The target is ribosomal RNA large subunit methyltransferase H from an unclassified Anderseniella.

Target sequence: MKLTIAAIGRMKAGPMAELVDTYAQRTRQVGRQAGISALNVVDFAESRKTSASARAAEEAALLIDAAPSGAVLIVLDERGKSFNTAEFAGIIKKELESGTQDLVFAVGGPDGHAPEIRKNARYMVSFGHMTWPHMLARVLLAEQIYRVVTILVNHPYHRD

Starting minibinder: MIDELKRLLKEFEEKAEQDDDEAFQKLAKLIKEYAQHIVDNPDNFSDGAIESTMLVMKIYINQ

Computed backbone of the complex, before any changes:
Amino acid sequence: MKLTIAAIGRMKAGPMAELVDTYAQRTRQVGRQAGISALNVVDFAESRKTSASARAAEEAALLIDAAPSGAVLIVLDERGKSFNTAEFAGIIKKELESGTQDLVFAVGGPDGHAPEIRKNARYMVSFGHMTWPHMLARVLLAEQIYRVVTILVNHPYHRD
Amino acid sequence: MIDELKRLLKEFEEKAEQDDDEAFQKLAKLIKEYAQHIVDNPDNFSDGAIESTMLVMKIYINQ
């Protein structure tokens, strides 16, 4: 199964970008034992439309188009379910067991998500309000994905 | 709400100190710096920002 983080907002070079890359590389290395072959990270520029709803709609189209045919979409949205690490692991394990080929995590921009992306979501999860620095939210997501992979293979990175 | 954030920040710091992973320590530092900035400047942050920061710290406290 390939994992993808699809996010609105270009990440600048720096400590946050380095952490995302570190966790993506570790996920590839450790995830092979669990049938996880990649963690890809793609970003898109924020929409320049004049209204919040128009920006969110343009951004939703970009995120949906980043998902391959038959991909399962997990949407990060403040209205989604708050998860602990074990619950997040349960979602990823379920999709592995179901034979899912692509699992895509969609991270919205400052205007949040348009209805179209919620309609396409298999799961909606929350790390809180979108007032979090959205670059830090992406690092958190990459770390939690790696941590879940380490739980699935009993790697000592996660300690109870 | 700020008093709860301070308590969670202390607990998060203690939990993070038990982890020797270099990448996690860098992430934990970013989380601590953001949370400390809210603690030091509470009027500059919405209730949503404070609640989100507490939620993130709870993810790692409650592992």

All structures and outcomes here are computed predictions, not laboratory measurements.

The first variant changes the binder's third helix with Gly48Lys, Ala49Ser, Thr53Val and Tyr60Lys. Predicted binding is weaker, and the starting design remains the parent. Lys48 and Val53 settle against target His129 and Trp132, and Ser49 keeps a hydrogen bond to target Thr131. Lys60 forms a salt bridge with target Glu143 but gives up the tyrosine's packing on Leu140, while binder Ile59 leaves target Phe127. The lost nonpolar contact may outweigh the gains.

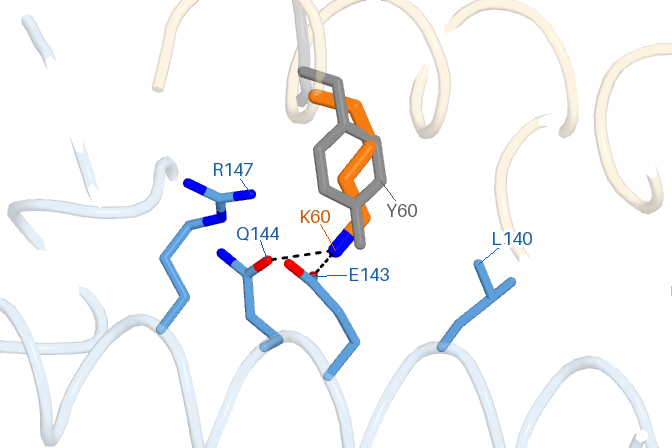
Tyr60Lys near target Leu140, Glu143, Gln144 and Arg147, with the old side chain gray, the new one orange and target residues blue. Each close-up shows one of several predicted models, with close polar atoms joined by dashes; the discussion ignores those that don't recur across predictions.

Glu33Asp, Ile38Val and Gly48Lys together are favored by the calculation, and this variant becomes the parent. Positions 33 and 38, in the second helix, make no lasting contact with the target before or after. Lys48 lies against target His129, which glycine only grazed, and binder Leu30 and Tyr34 pick up contacts with target Met16 and Thr131. The lysine is the most visible explanation, though indirect effects of the other changes cannot be excluded.

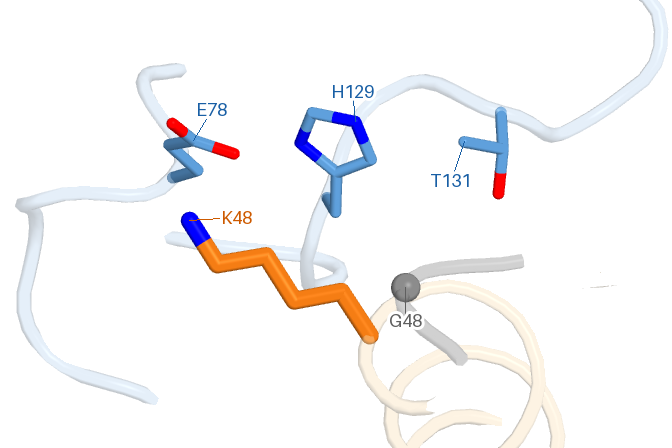
Gly48Lys with target Glu78, His129 and Thr131.

With Gln18Gly, Asp19Glu, Leu55Phe and Ile59Phe, predicted binding weakens and the parent stays. Binder Glu19 reaches a salt bridge with target Arg147, and the phenylalanines spread beyond target Phe127, Phe55 to Ser82 and Gly128, Phe59 to Phe83 and Gln144. However, the parent's new contacts with target Met16 and Thr131 disappear. The rings may shift the binder, or glycine may loosen the end of its first helix.

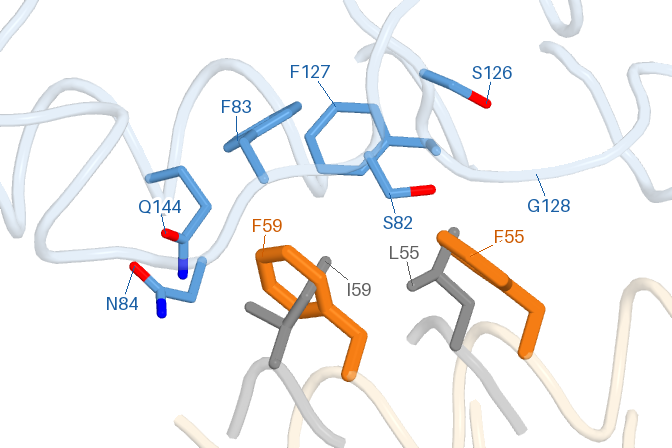
Ile59Phe and Leu55Phe with target Ser82, Phe83, Ser126, Phe127, Gly128 and Gln144.

Asp20Gly, Asp21Asn, Ala23Leu and Leu30Met are strongly disfavored by the calculation. In the binder's first loop, neutral Asn21 still rests on target Tyr157 but loses the salt bridge to Arg26. Leu23 and Met30 cover more of the target helix running from Pro15 to Arg26, yet binder Phe24 loses its backbone hydrogen bond to target Tyr23. The missing charge pair is a plausible cost, and the parent is kept.

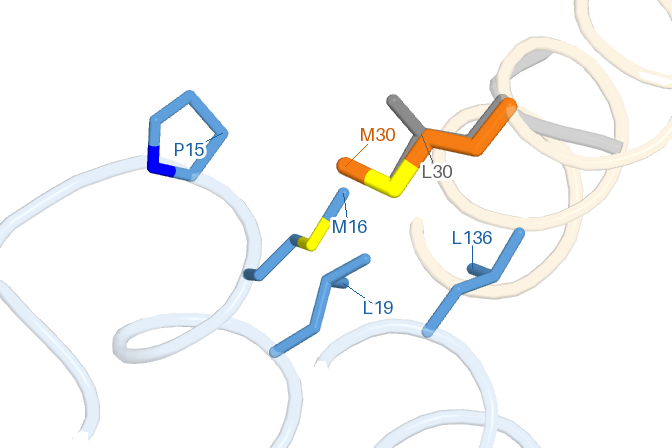
Leu30Met with target Pro15, Met16, Leu19 and Leu136.

The combination of Asp21Asn, Ser52Asn, Thr53Asn and Tyr60Arg gives weaker predicted binding and is dropped. Binder Asn21 holds target Arg26 only by a hydrogen bond. Asn52 exchanges the serine's bond to the target His129 backbone for one to Thr131, and Asn53 stays on target Trp132. Arg60 pairs with target Glu143 but sits near the like charge of Arg147, while binder Leu27 loses target Leu140. Poorer charge matching and thinner packing may both contribute.

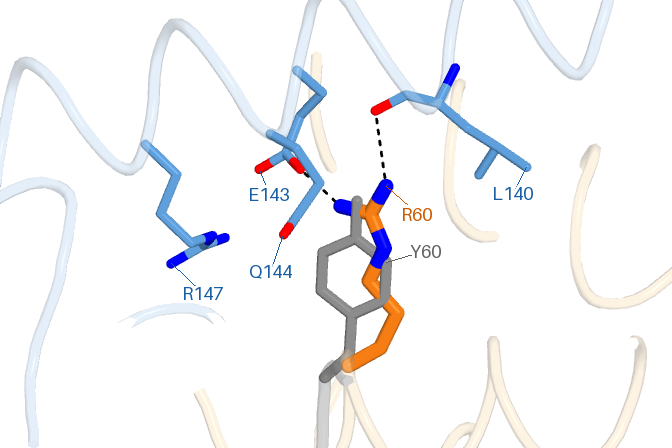
Tyr60Arg with target Leu140, Glu143, Gln144 and Arg147.

For Phe24Tyr, Tyr34His and Gln63Asp, predicted binding is weaker than the parent's, so none is retained. Binder Tyr24 only skims target Tyr23 and Glu143, where phenylalanine made a backbone hydrogen bond and a packing contact. His34 stays on target Trp132 and Pro133 but lacks the bond to the Thr131 backbone. At the binder's C-terminus, Asp63 bonds to target Thr85 instead of Arg147 and His158. Each position gives something up in this setting.

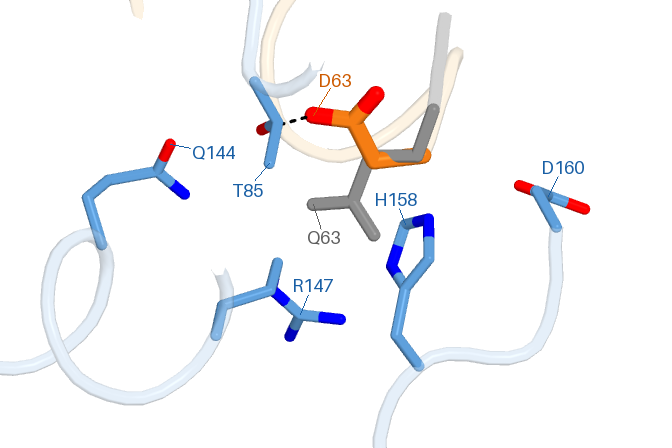
Gln63Asp with target Thr85, Gln144, Arg147, His158 and Asp160.

Asp20Asn, Asp21Lys, Lys48Arg and Tyr60His make predicted binding much weaker, leaving the parent in place. The variant cannot be placed reliably on the target, so only the old contacts offer clues. Binder Lys21 would put a positive charge where aspartate paired with target Arg26, and the shorter His60 might not reproduce the tyrosine's contacts with target Leu140, Glu143 and Gln144.

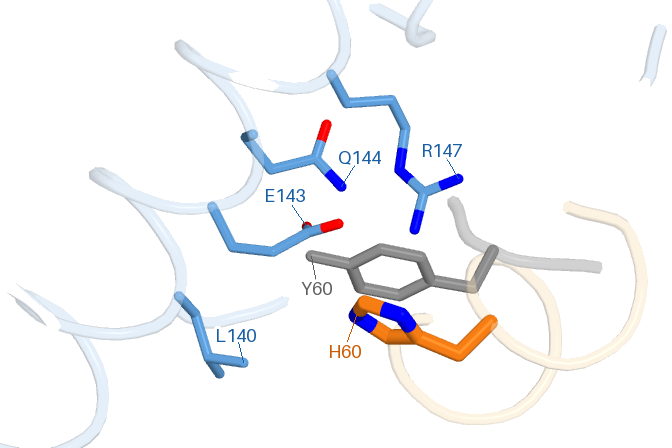
Tyr60His with target Leu140, Glu143, Gln144 and Arg147.

A variant carrying Phe24Leu, Tyr34Trp, Thr53Tyr and Tyr60Asn is heavily disfavored by the calculation and discarded. Binder Trp34 and Tyr53 both fit against target Trp132, with Tyr53 taking over the hydrogen bond to the Thr131 backbone. Leu24 and Asn60, however, lose the hold that the aromatic residues had on target Glu143, and Asn60 also lets go of Leu140 and Gln144. Extra bulk around Trp132 seems unable to make up for withdrawing from this target helix.

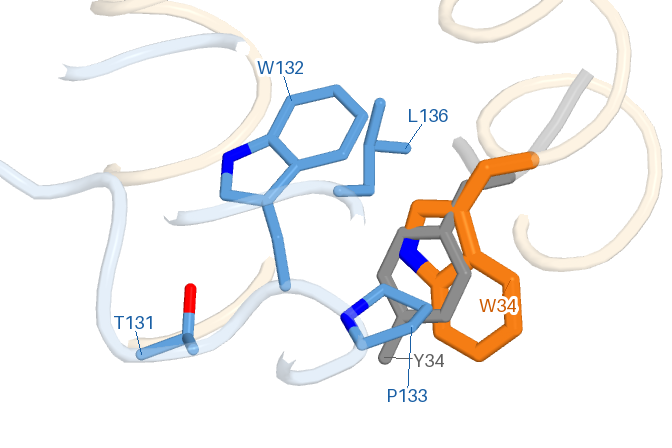
Tyr34Trp with target Thr131, Trp132, Pro133 and Leu136.

Predicted binding falls with Asp19Glu, Lys48Val and Leu55Met, and the parent stands. Binder Glu19 again pairs with target Arg147, Val48 keeps the contact with target His129, and Met55 extends from target Phe127 to Ser82, Ser126 and Gly128. The contacts do not readily explain the result, since the only evident loss is the backbone hydrogen bond from binder Phe24 to target Tyr23.

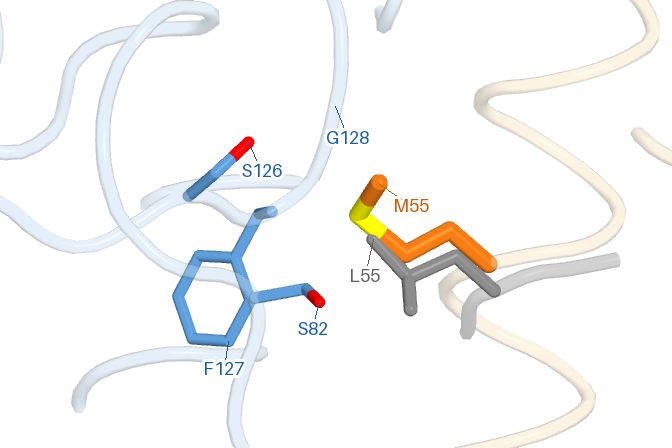
Leu55Met with target Ser82, Ser126, Phe127 and Gly128.

Lys15Tyr, Ala23Asn, Lys48Val and Val56Ile lead to far weaker predicted binding and are set aside. Binder position 15 remains marginal, Val48 and Ile56 keep their predecessors' contacts, and Asn23 adds target Leu19 and a backbone hydrogen bond to target Tyr23. Elsewhere, binder Phe24 loses its bond to that tyrosine and Gln63 releases target Arg147. The larger Ile56 might crowd target Trp132 and Leu140, but the size of the decline is not well explained.

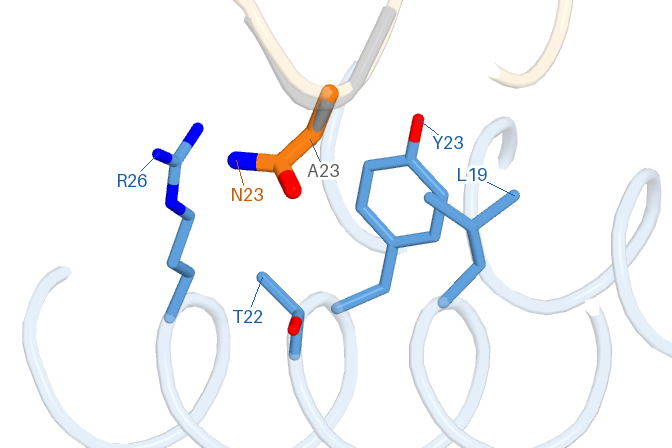
Ala23Asn with target Leu19, Thr22, Tyr23 and Arg26.

The calculation strongly disfavors Phe24Glu, Lys48Thr, Ser52Thr and Tyr60Trp, so the parent is unchanged. No dependable bound arrangement emerges. Binder Phe24 had rested on target Glu143, where a glutamate could be repelled. Trp60 would also bring a larger ring to that area without the tyrosine's hydroxyl, and Thr52 would add a branch close to the target backbone at Gly128 and His129.

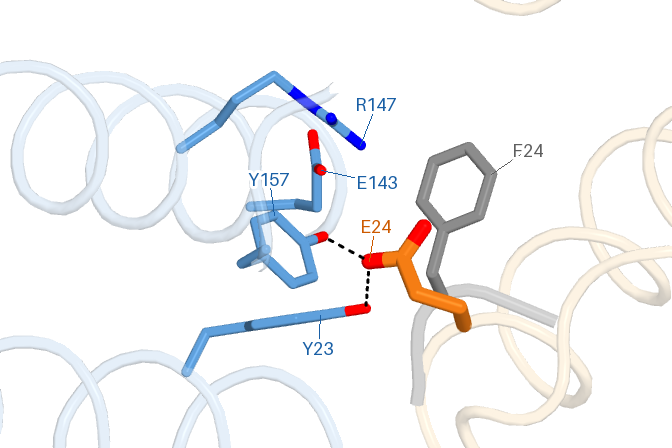
Phe24Glu with target Tyr23, Glu143, Arg147 and Tyr157.

With Leu30Tyr, Tyr34His, Thr53Val and Leu55Gln, predicted binding is stronger, and the variant becomes the parent. Where leucine only leaned on target Phe127, Gln55 keeps that contact and hydrogen bonds to Ser82 and the backbone of Ser126 and Gly128. Its amide appears to suit the loop's polar groups. Binder Tyr30 adds target Leu19 to Met16 and Leu136, while His34 and Val53, joined by Ile31, lie on target Trp132. His34 and Val53 each appeared in a disfavored variant, suggesting that Gln55 and Tyr30 matter more, though neither is tested alone.

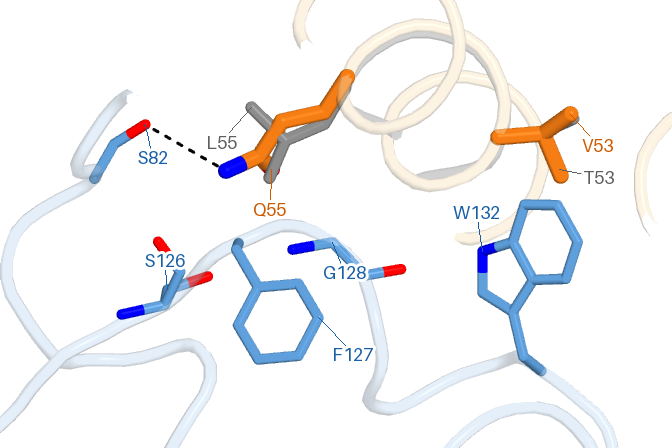
Leu55Gln and Thr53Val with target Ser82, Ser126, Phe127, Gly128 and Trp132.

Asp20His, Ala23Leu, Lys48Pro and Tyr60Leu weaken predicted binding relative to the new parent, which is kept. Binder His20 loses the salt bridge that aspartate now makes with target Arg159, and Leu60 preserves packing but cannot hydrogen bond to target Glu143. Pro48 meets target His129. Leu23 again spreads over the target helix from Leu19 to Arg26, while binder Lys26, Leu27 and Tyr30 lose target Leu19, Val139 and Leu136, respectively. The leucine may be displacing the second helix.

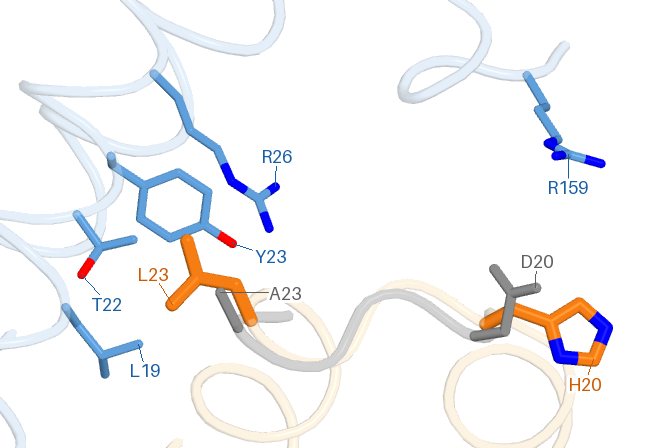
Ala23Leu and Asp20His with target Leu19, Thr22, Tyr23, Arg26 and Arg159.

The calculation favors Ala23Val, Phe24Tyr, Tyr60Lys and Gln63Asp, and all are carried into a new parent. Binder Val23 extends from target Tyr23 to Thr22 and Arg26, and Tyr24 sits on target Glu143 and Tyr157, which phenylalanine had only brushed in the previous parent. Lys60 gives up target Leu140 but forms a salt bridge with Glu143, while Asp63 forms one with target Arg147 and bonds to Thr85. Each is also near a like charge, Lys60 by Arg147 and Asp63 by Glu143. They appeared separately in disfavored variants, so they may work best as a pair that balances the target's charges.

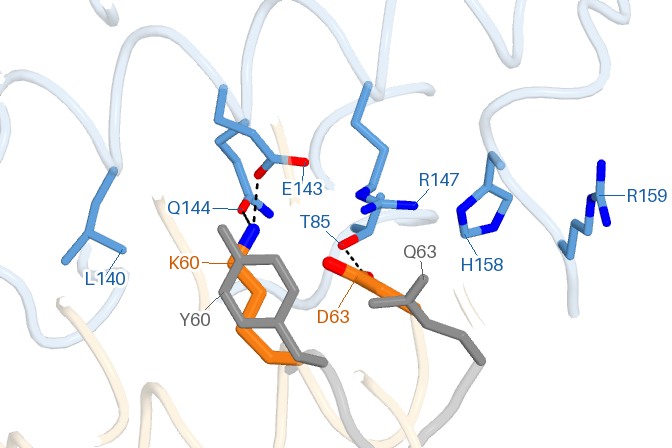
Tyr60Lys and Gln63Asp with target Thr85, Leu140, Glu143, Gln144, Arg147, His158 and Arg159.

Predicted binding is weaker for Lys26Glu, His34Tyr, Gln55Trp and Lys60Tyr, and the parent is retained. Binder Glu26 still touches target Leu19, and Tyr34 adds target Leu136 as Tyr30 loses it. Trp55 forfeits the glutamine's hydrogen bonds to the target loops and its contact with Phe127. Tyr60 recovers target Leu140 but removes the salt bridge to Glu143. Larger rings seem a poor exchange for these polar interactions.

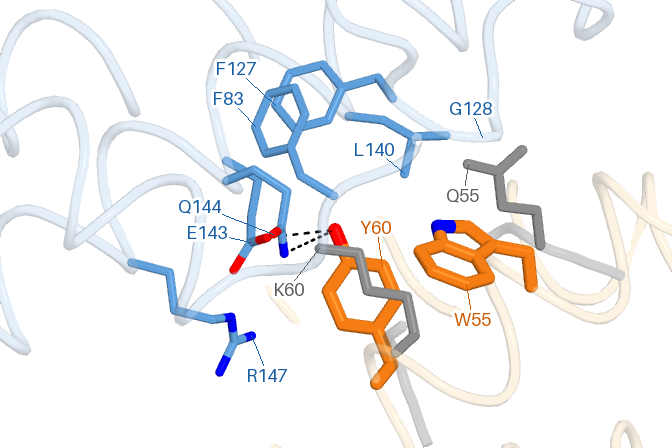
Gln55Trp and Lys60Tyr with target Phe127, Gly128, Leu140, Glu143, Gln144 and Arg147.

Asp21Asn, Lys26His, Tyr30Trp and Ile31Phe sharply weaken predicted binding and are not kept. The calculation settles on no trustworthy complex. Binder Asn21 removes the charge that paired with target Arg26, and His26 replaces the lysine lying on target Leu19. Trp30 and Phe31 may overfill the space against target Met16, Leu136, Trp132 and Leu140, but the individual effects cannot be separated.

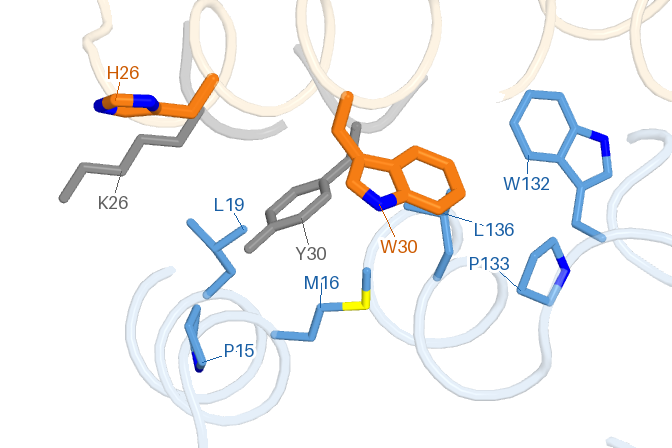
Tyr30Trp and Lys26His, laid onto the parent's pose, with target Pro15, Met16, Leu19, Trp132, Pro133 and Leu136.

Lys48Met, Ser52Lys, Val53Ile and Ile59Asp are disfavored by the calculation, and the parent stays. Binder Met48 loses the salt bridge that lysine now makes with target Glu78, although Lys52 takes it over, and Ile53 remains on target Trp132. Asp59 turns from target Phe127 to hydrogen bond with Thr85 and Gln144. Binder Gln55 also loses target Phe127 and Ser82, so uncovering the Phe127 ring may cost more than the new polar contacts return.

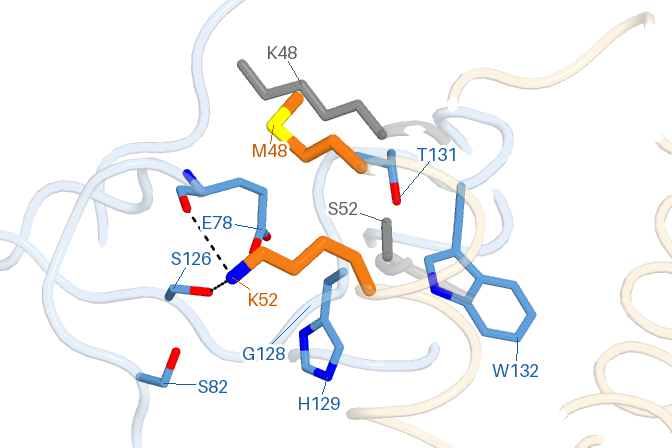
Ser52Lys and Lys48Met with target Glu78, Ser126, Gly128, Thr131 and Trp132.

The best design overall is the parent formed by Ala23Val, Phe24Tyr, Tyr60Lys and Gln63Asp, which also inherits Glu33Asp, Ile38Val, Gly48Lys, Leu30Tyr, Tyr34His, Thr53Val and Leu55Gln. Its predicted binding is far stronger than the starting design's, and its interface is modelled with confidence.

Final sequence: MIDELKRLLKEFEEKAEQDDDEVYQKLAKYIKDHAQHVVDNPDNFSDKAIESVMQVMKIKIND

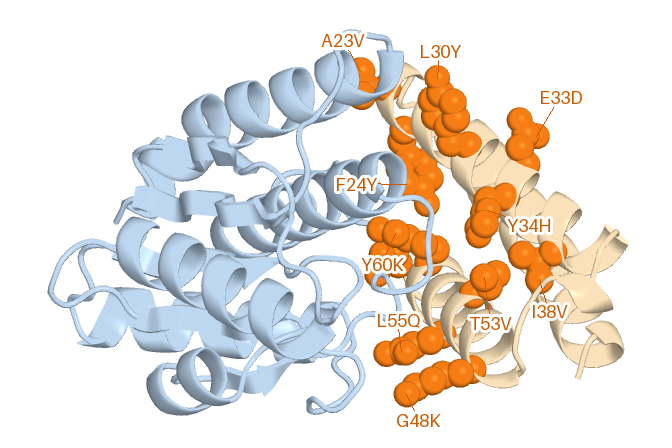
The final complex, with the target pale blue, the binder pale orange and side chains that differ from the start as orange spheres.

Against this target, the predictions favor a nonpolar center with well-matched polar edges. Medium-sized hydrophobic residues at binder positions 27, 31, 53, 56 and 57 cover target Trp132, Val139 and Leu140, with His34 on Pro133 and Ile59 on Phe127. Binder Val23, Tyr24 and Tyr30 pack on the target surface from Met16 to Arg26 and on Leu136 and Tyr157. The target loop from Ser126 to Thr131 suits hydrogen-bonding partners, a small serine at 52 and glutamine at 55. The favored charge pairs are binder Asp21 with target Arg26, Lys48 with Glu78, and, ideally together, Lys60 with Glu143 and Asp63 with Arg147.

The predictions argue against removing the negative charge at binder position 21, placing leucine at 23 or glutamate at 24, enlarging Ser52, putting large hydrophobic residues at 55, or replacing Ile59 with a ring or an acid. Because every change comes in a group, these preferences are inferences, and a side chain that touches more of the target often belongs to a variant with weaker predicted binding.